The site on this target, a Nipsnap family protein from Pseudomonadota, mixes aromatic and aliphatic side chains with acidic and basic ones across helices, strands and loops. An antibody has to cover the nonpolar patches while finding partners for any charges it takes out of water.

Target sequence: MNSTVEVLVYRLKPGEGAAFHDIMERISIPLHRSHGMRVIAFGRSVSDPDAYHLVRAYESVEHMTASQDAFYASADWRSGPREAIVARIESSLRSVLAMPEEALAALERATG

Starting antibody Fv: VH: EVQLVESGGGLVQPGGSLRLSCAASGYSISNAYMHWVRQAPGKGLEWVGMISPKDGRIRFNPNFKDRFTISADTSKNTAYLQMNSLRAEDTAVYYCATSLETFIPFRYWGQGTLVTVSS VL: DIQMTQSPSSLSASVGDRVTITCKSSQSLFFQELYENLLAWYQQKPGKAPKLLIYWASNLESGVPSRFSGSGSGTDFTLTISSLQPEDFATYYCQQHFQFPYTFGQGTKVEIK

Predicted structure:
């Protein structure tokens, strides 16, 4: 069975990697999970401390769209970490792919 | 009050060079990106590029990358556009523009400086 | 690069008219983390620098009259002037700031009829 997986890479403003990661780890990722989103992996790139990845999984493209719309529109996001997160991002790139659940689960265990 | 003032425009021969200045006041340029936008006579707006004055990171419209350079001097609160190998099609009013908030577009503009490239 | 197409290129209107200008981007301008479309509208009068009217597709810039409004999402956007005033005769530009290089529409000139 295949899951829909979004691989997101942020280009952060110079020098923001550590602060961004602190916000992600302490606030943004727990908030994702409290809203029922499955976060597979997140962190700073080992090759570029100001490149940051976020990998999220969904049941389908439709489920991804609905989940992200609800999350980013929520008061919890908009009144919580949004300003701090957005202020540190220069640009982003997203790719959406299908992945077998067994591979996704293994990745989640390895990075979790 | 945030103000941007361009200077350094004028008449230049094809193949020549010119350096434009954008002097900022009312904020420190190290707090925001500085952009250059141009407008040829009777034409629309074209983004030239930008600099992060804090660390010198530059992004260019690919059409200008090989001939133009952007720099900044935070001690003078001024950004610069160095234009080399100028062509007639570079004739335009050149504006600098900025915003003090991330992902808000150009809230503040200078009044522009005219560059005329002609024999 | 993201291409921005405005329509019409020009229009003639009378004071008091409702004016709409459209802008279409070649790809979505929606930035999910901000939950906003990274699309701006500018007004430019002859000999003057552009003036920001609308940011994030629908947010009115401070000091801009409420007769101006923006709408749309994704790739299709509209600037509306609900009741045209004499000072509104100008050229209007849309601009994407979703990705570099930033790009503008070709402009829409609003002229007095």

HC and LC mark the antibody's heavy and light chains, each numbered sequentially, and residues without a chain label belong to the target. All structures and binding effects here are computed, and none is measured. Each candidate is compared with the parent, the best design up to that point.

## Candidate 1: LC 33 and 36

LC Glu33Tyr with LC Glu36Lys makes the modelled interaction much weaker. In the parent, LC Glu33 of CDR-L1 packs against Tyr10, Tyr72 and Trp77, hydrogen bonds to Tyr10, makes a backbone hydrogen bond with Trp77 and forms a salt bridge with Arg94. LC Glu36 has no lasting contact. The candidate has no reliable pose. Losing a carboxylate so well matched to its surroundings is the likelier cause, although the charge reversal at LC 36 may contribute.

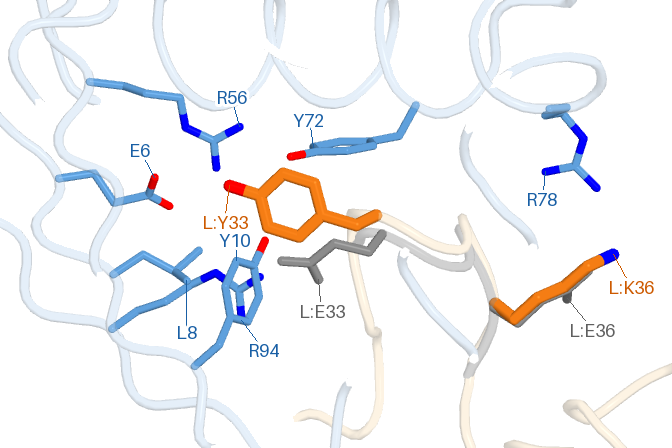
LC Glu33Tyr and LC Glu36Lys are overlaid on the parent's pose near Tyr10, Tyr72 and Arg94, with old side chains gray, new ones orange and target residues blue. Only one of the repeated predictions is pictured each time, with dashes for its possible hydrogen bonds; the discussion ignores those that don't recur across predictions.

## Candidate 2: HC 102 and 103

With HC Thr102Phe and HC Phe103Ile, computed binding goes down sharply. HC Thr102 of CDR-H3 hydrogen bonds to Lys13 and touches Val86 and Ala87, whereas phenylalanine, lacking a hydroxyl, lies against Ile89 and Glu90. At HC 103, isoleucine keeps Val86 but loses Ile89. Moving the ring along by one position apparently fails to make up for these losses.

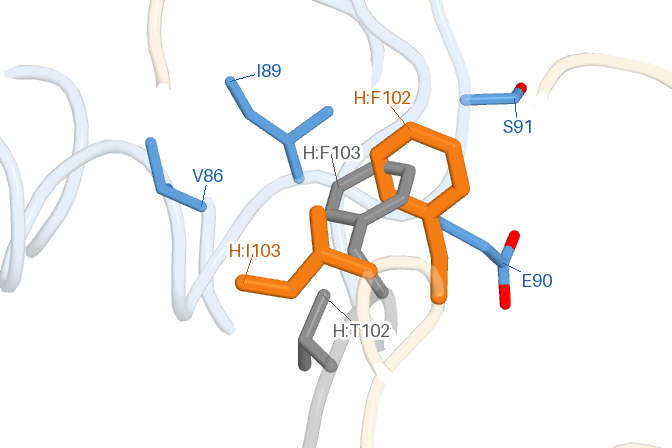
HC Thr102Phe and HC Phe103Ile appear beside Val86, Ile89 and Glu90, with the parent overlaid on the new pose.

## Candidate 3: HC 33 and LC 35

HC Tyr33Asp plus LC Tyr35Trp is computed to be favorable, and this becomes the parent. HC 33 gives up its hydrogen bond to Glu90 and makes no stable contact. The larger ring at LC 35 still covers Asp69 and Tyr72, and trades Ala73 for Gln68 along the helix. Elsewhere, LC Gln32 gains a hydrogen bond to Arg56, while HC Thr102 slips from Val86 and Ala87. These mixed changes do not clearly explain the gain.

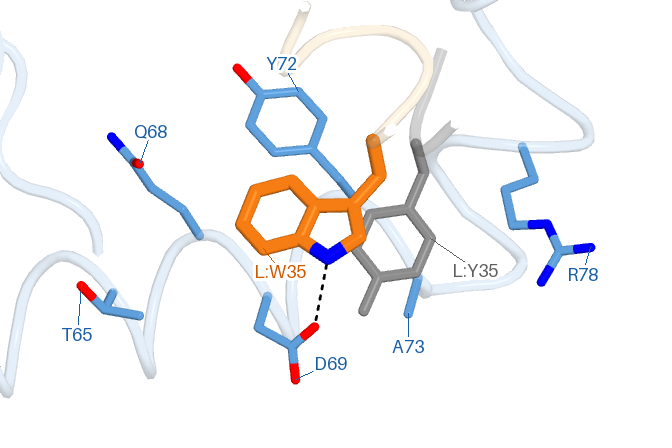
LC Tyr35Trp is shown with Gln68, Asp69, Tyr72 and Ala73.

## Candidate 4: HC 102, LC 32 and 35

Together, HC Thr102Ile, LC Gln32Pro and LC Trp35Tyr are expected to hurt badly. Isoleucine packs against Val86 and Ala87, where threonine only grazes Val86. Proline drops the glutamine's hydrogen bonds to Glu6 and Arg56, keeps Tyr72 and adds Arg94. Tyrosine exchanges Gln68 for Ala73. Lost polar bonding may outweigh the added packing, but no single substitution can be blamed.

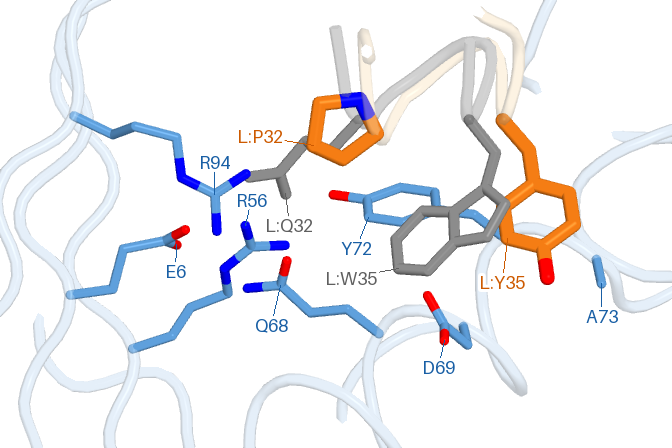
LC Gln32Pro and LC Trp35Tyr are drawn among Glu6, Arg56, Asp69, Tyr72 and Arg94.

## Candidate 5: HC 33 and 57, LC 32

The modelled interaction gets weaker with HC Asp33Tyr, HC Arg57Ile and LC Gln32Pro. HC Arg57 of CDR-H2 lies along Lys13 and Pro14 and forms a salt bridge with Glu90, while isoleucine retains only Pro14. The restored HC Tyr33 touches Lys13 and hydrogen bonds to Glu90, and LC Pro32 again trades hydrogen bonds for packing. The missing salt bridge plausibly costs more than is saved by removing a positive charge beside Lys13.

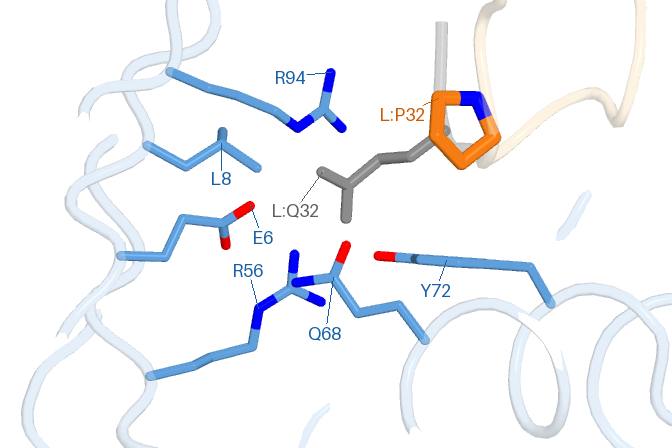
LC Gln32Pro is shown near Glu6, Arg56, Tyr72 and Arg94.

## Candidate 6: HC 103 and LC 32

HC Phe103Ile and LC Gln32Ser are computed to be strongly unfavorable. The model cannot place this candidate with confidence. Both side chains shrink, which may leave HC 103 covering less of Val86 and LC 32 too short to reach Glu6 and Arg56.

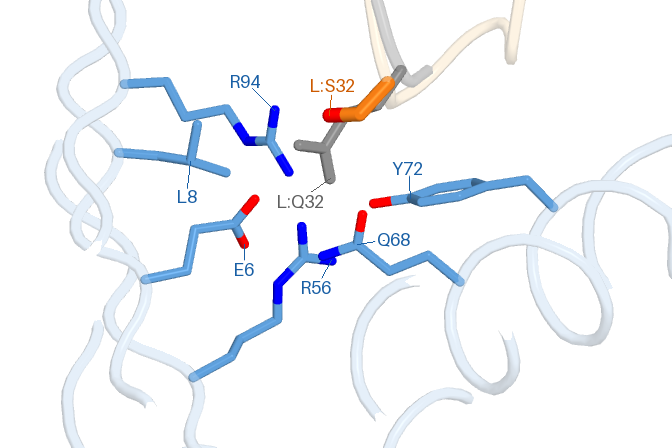
LC Gln32Ser is drawn with Glu6, Arg56 and Tyr72.

## Candidate 7: HC 57 and LC 32

Combining HC Arg57Ile with LC Gln32Pro sends computed binding far down. No dependable pose remains once the side chains that bond to Glu90, Glu6 and Arg56 are replaced. Candidate 5 differs only in having HC Tyr33 and suffers less, so that tyrosine's hydrogen bond to Glu90 may partly cover for the absent arginine.

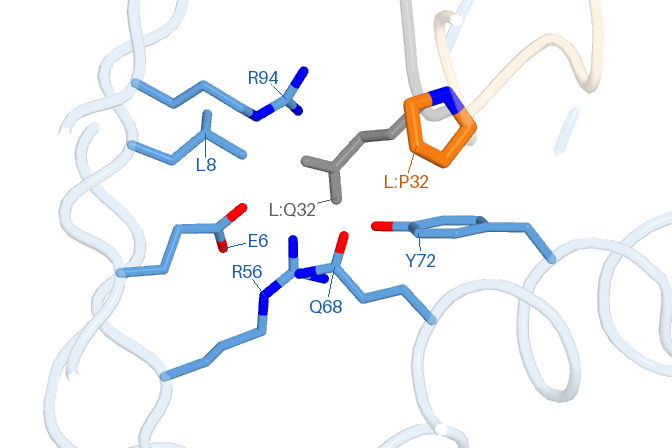
LC Gln32Pro appears alongside Glu6, Arg56, Tyr72 and Arg94.

## Candidate 8: HC 57 and 59

HC Arg57Thr with HC Arg59His is expected to hurt greatly. In the parent both arginines form salt bridges with Glu90, despite the like charges of Lys13 and Arg11 nearby. Threonine is short and neutral, and histidine is mostly uncharged at neutral pH. Glu90 presumably loses its partners, and the pose becomes uncertain.

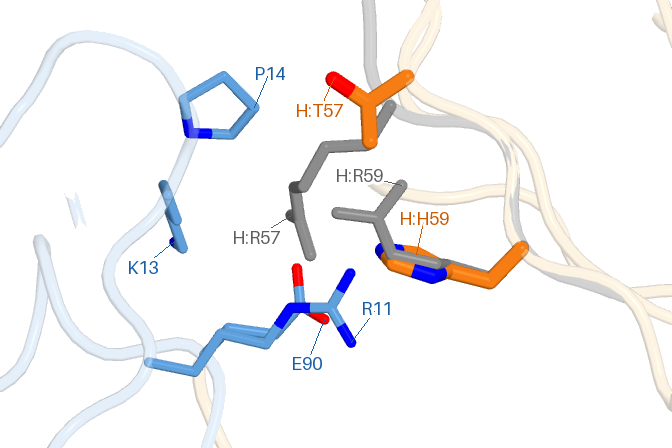
HC Arg57Thr and HC Arg59His are overlaid on the parent's pose beside Arg11, Lys13, Pro14 and Glu90.

## Candidate 9: HC 55 and 57, LC 35

HC Asp55Glu, HC Arg57Ile and LC Trp35Tyr leave the modelled interaction far weaker. The longer acid at HC 55 forms a salt bridge with Lys13, which aspartate only brushes. HC Ile57 packs against Lys13 and Pro14 but cannot pair with Glu90, and LC Tyr35 loses Gln68. Salt bridges seem not to be interchangeable here, since the new one does not rescue the candidate.

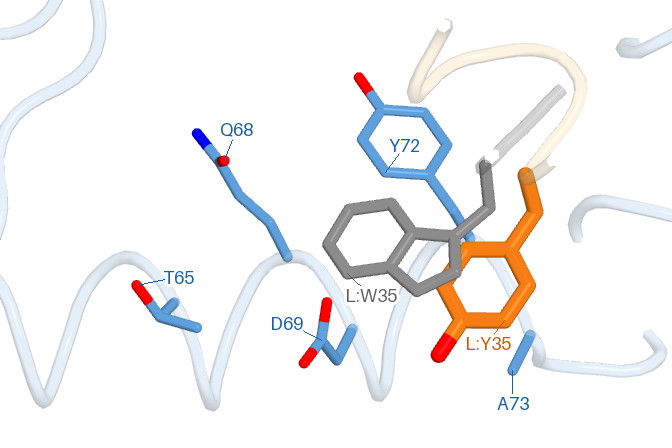
LC Trp35Tyr is shown against Gln68, Asp69 and Tyr72.

## Candidate 10: HC 57 and LC 32

Computed binding goes down steeply with HC Arg57Leu and LC Gln32Leu. Leucine can supply neither the salt bridge to Glu90 nor the hydrogen bonds to Glu6 and Arg56. No trustworthy pose emerges, which suggests that nonpolar bulk cannot stand in for both polar side chains.

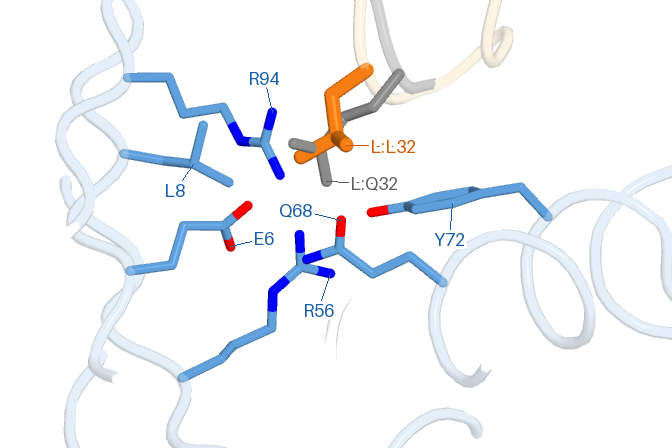
LC Gln32Leu is drawn near Glu6, Arg56 and Tyr72.

## Candidate 11: HC 104 and LC 31

HC Ile104Thr with LC Phe31Leu makes the modelled interaction stronger, and both pass into the new parent. HC 104 has no persistent target contact in either form. LC 31 leaves Val86 and Ile89 and only skims Ser92. The gain may be indirect, arising from a repositioned CDR-H3: HC Thr102 recovers its hydrogen bond to Lys13 and packs against Glu90, and HC Phe103 regains Ile89.

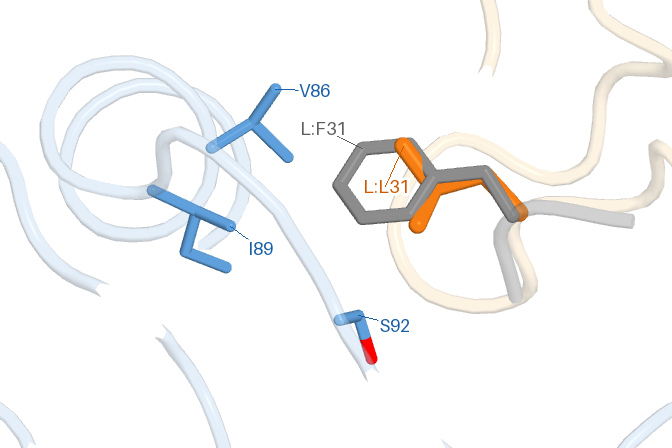
LC Phe31Leu appears with Val86, Ile89 and Ser92.

## Candidate 12: HC 102 and LC 35

HC Thr102Ile and LC Trp35Tyr prove highly unfavorable in the computation. Isoleucine loses the Lys13 hydrogen bond and the Glu90 contact, and hardly reaches Val86 and Ala87. HC Phe103 also leaves Glu90, while LC Tyr35 swaps Gln68 for Ala73. Threonine and isoleucine are both branched at the beta carbon, so the missing hydroxyl or extra bulk is a reasonable suspect.

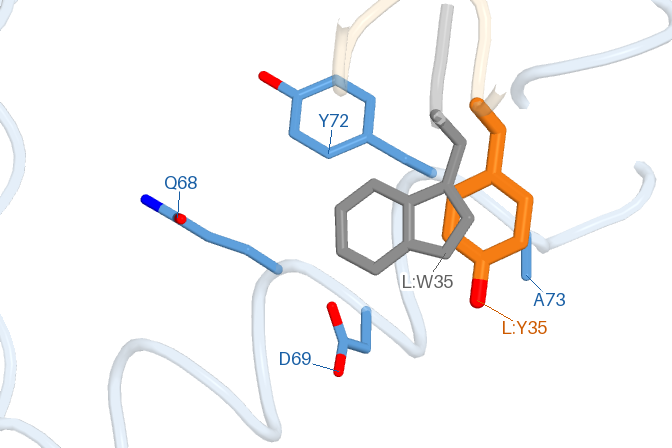
LC Trp35Tyr is drawn beside Gln68, Asp69, Tyr72 and Ala73.

## Candidate 13: LC 31, 32 and 35

With LC Leu31Phe, LC Gln32Pro and LC Trp35Tyr, computed binding goes up, and this candidate takes over as parent. LC Phe31 returns to Val86 and Ile89. LC Pro32 gives up bonding to Glu6 and Arg56 and rests against Tyr72 and Arg94, while LC Tyr35 covers Asp69 and Ala73 instead of Gln68, Asp69 and Tyr72. LC Glu33 regains Tyr72 and its salt bridge with Arg94, perhaps because proline restrains the loop.

LC Pro32 and LC Tyr35 are therefore acceptable in this setting. That shifts suspicion for their earlier setbacks toward the accompanying changes at HC 57 and HC 102, although the backgrounds differ.

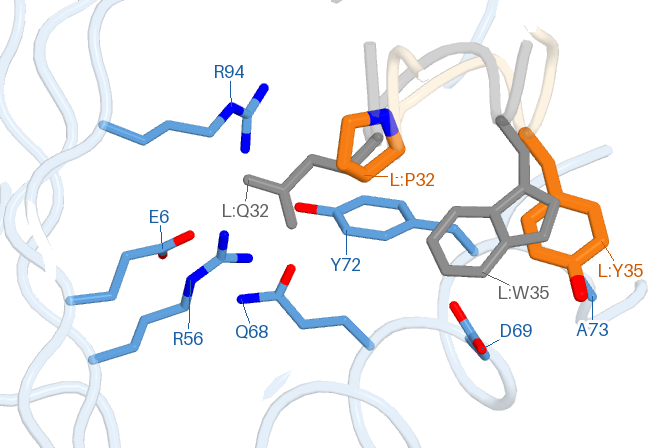
LC Gln32Pro and LC Trp35Tyr are shown with Asp69, Tyr72, Ala73 and Arg94.

## Candidate 14: HC 57, LC 31 and 32

HC Arg57Tyr, LC Phe31Ile and LC Pro32Leu are expected to hurt severely. They remove the charge facing Glu90, the aromatic ring over Val86 and Ile89, and the proline against Tyr72 and Arg94. Without a credible pose, their separate effects cannot be traced.

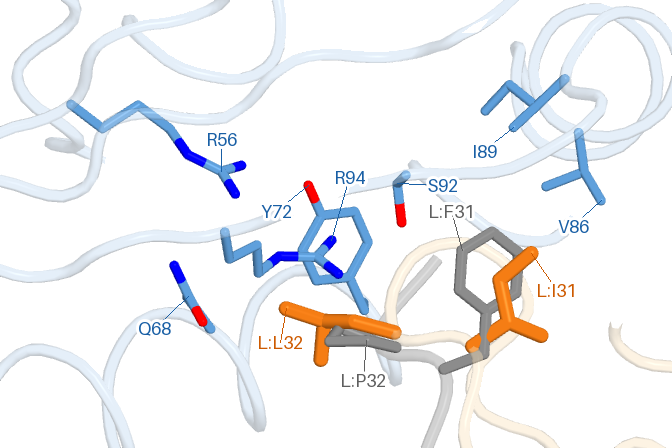
LC Pro32Leu and LC Phe31Ile appear near Tyr72, Val86, Ile89 and Arg94.

## Candidate 15: HC 57 and LC 36

The modelled interaction gets much weaker with HC Arg57Leu and LC Glu36Asn. Placement on the target is again uncertain. Because LC Glu36 has no regular contact to lose, the broken salt bridge from HC 57 to Glu90 is the more probable cause.

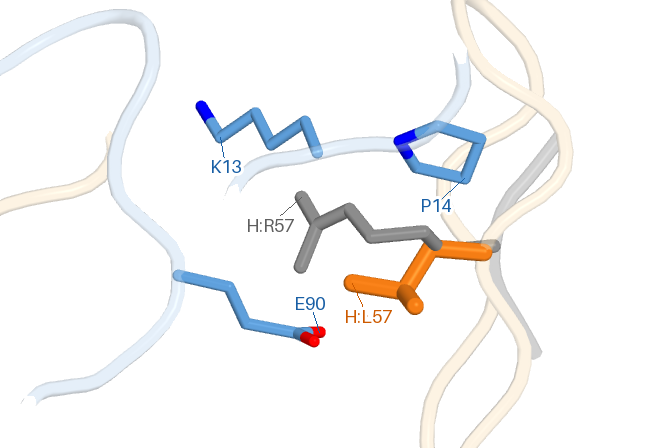
HC Arg57Leu is overlaid on the parent's pose with Lys13, Pro14 and Glu90.

## Candidate 16: HC 55 and LC 35

HC Asp55Gln with LC Tyr35Phe leaves computed binding essentially unchanged, and the parent stays. HC 55 remains peripheral, brushing Lys13 and Glu16 instead of Lys13 and Pro14. Phenylalanine covers Asp69 and Ala73 as tyrosine does, which suggests that the hydroxyl is dispensable.

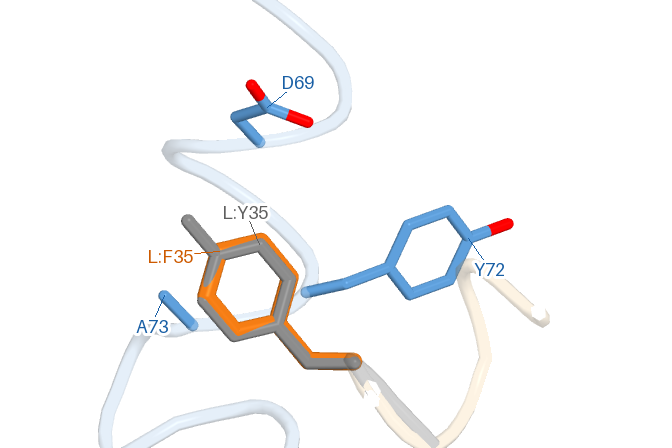
LC Tyr35Phe is shown against Asp69, Tyr72 and Ala73.

## The resulting design

Candidate 13 is the best overall, with a confidently modelled interface and far stronger predicted binding than the start. Its net substitutions are HC Tyr33Asp, HC Ile104Thr and LC Gln32Pro, none of them tested alone.

Final sequence: VH: EVQLVESGGGLVQPGGSLRLSCAASGYSISNADMHWVRQAPGKGLEWVGMISPKDGRIRFNPNFKDRFTISADTSKNTAYLQMNSLRAEDTAVYYCATSLETFTPFRYWGQGTLVTVSS VL: DIQMTQSPSSLSASVGDRVTITCKSSQSLFFPELYENLLAWYQQKPGKAPKLLIYWASNLESGVPSRFSGSGSGTDFTLTISSLQPEDFATYYCQQHFQFPYTFGQGTKVEIK

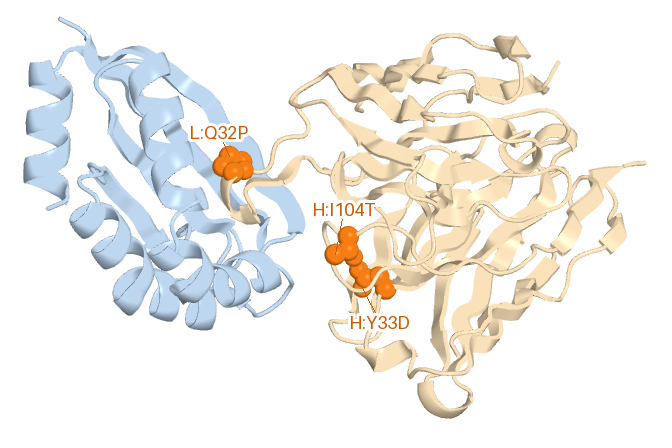
The whole final complex shows the target in pale blue and the antibody in pale orange, with side chains that differ from the start as orange spheres.

## What this target wants

The predictions favor long, positive side chains facing Glu90, supplied by HC Arg57 and HC Arg59. Every candidate replacing HC Arg57 fares worse, though always alongside other substitutions. In CDR-H3, they favor a small hydroxyl-bearing residue at HC 102 for Lys13 and an aromatic ring at HC 103 over Val86 and Ile89.

In CDR-L1, the preferred arrangement has LC Phe31 on that same nonpolar patch, LC Pro32 against Tyr72 and Arg94, and an acid at LC 33 to meet Tyr10 and Arg94. LC 35 accepts several aromatic rings along the helix, and HC 55 appears tolerant.

The predictions argue against neutralizing the arginines, putting nonpolar bulk at HC 102, reducing HC 103 to isoleucine or removing the carboxylate at LC 33. Added packing or a new salt bridge elsewhere is not expected to repay those losses.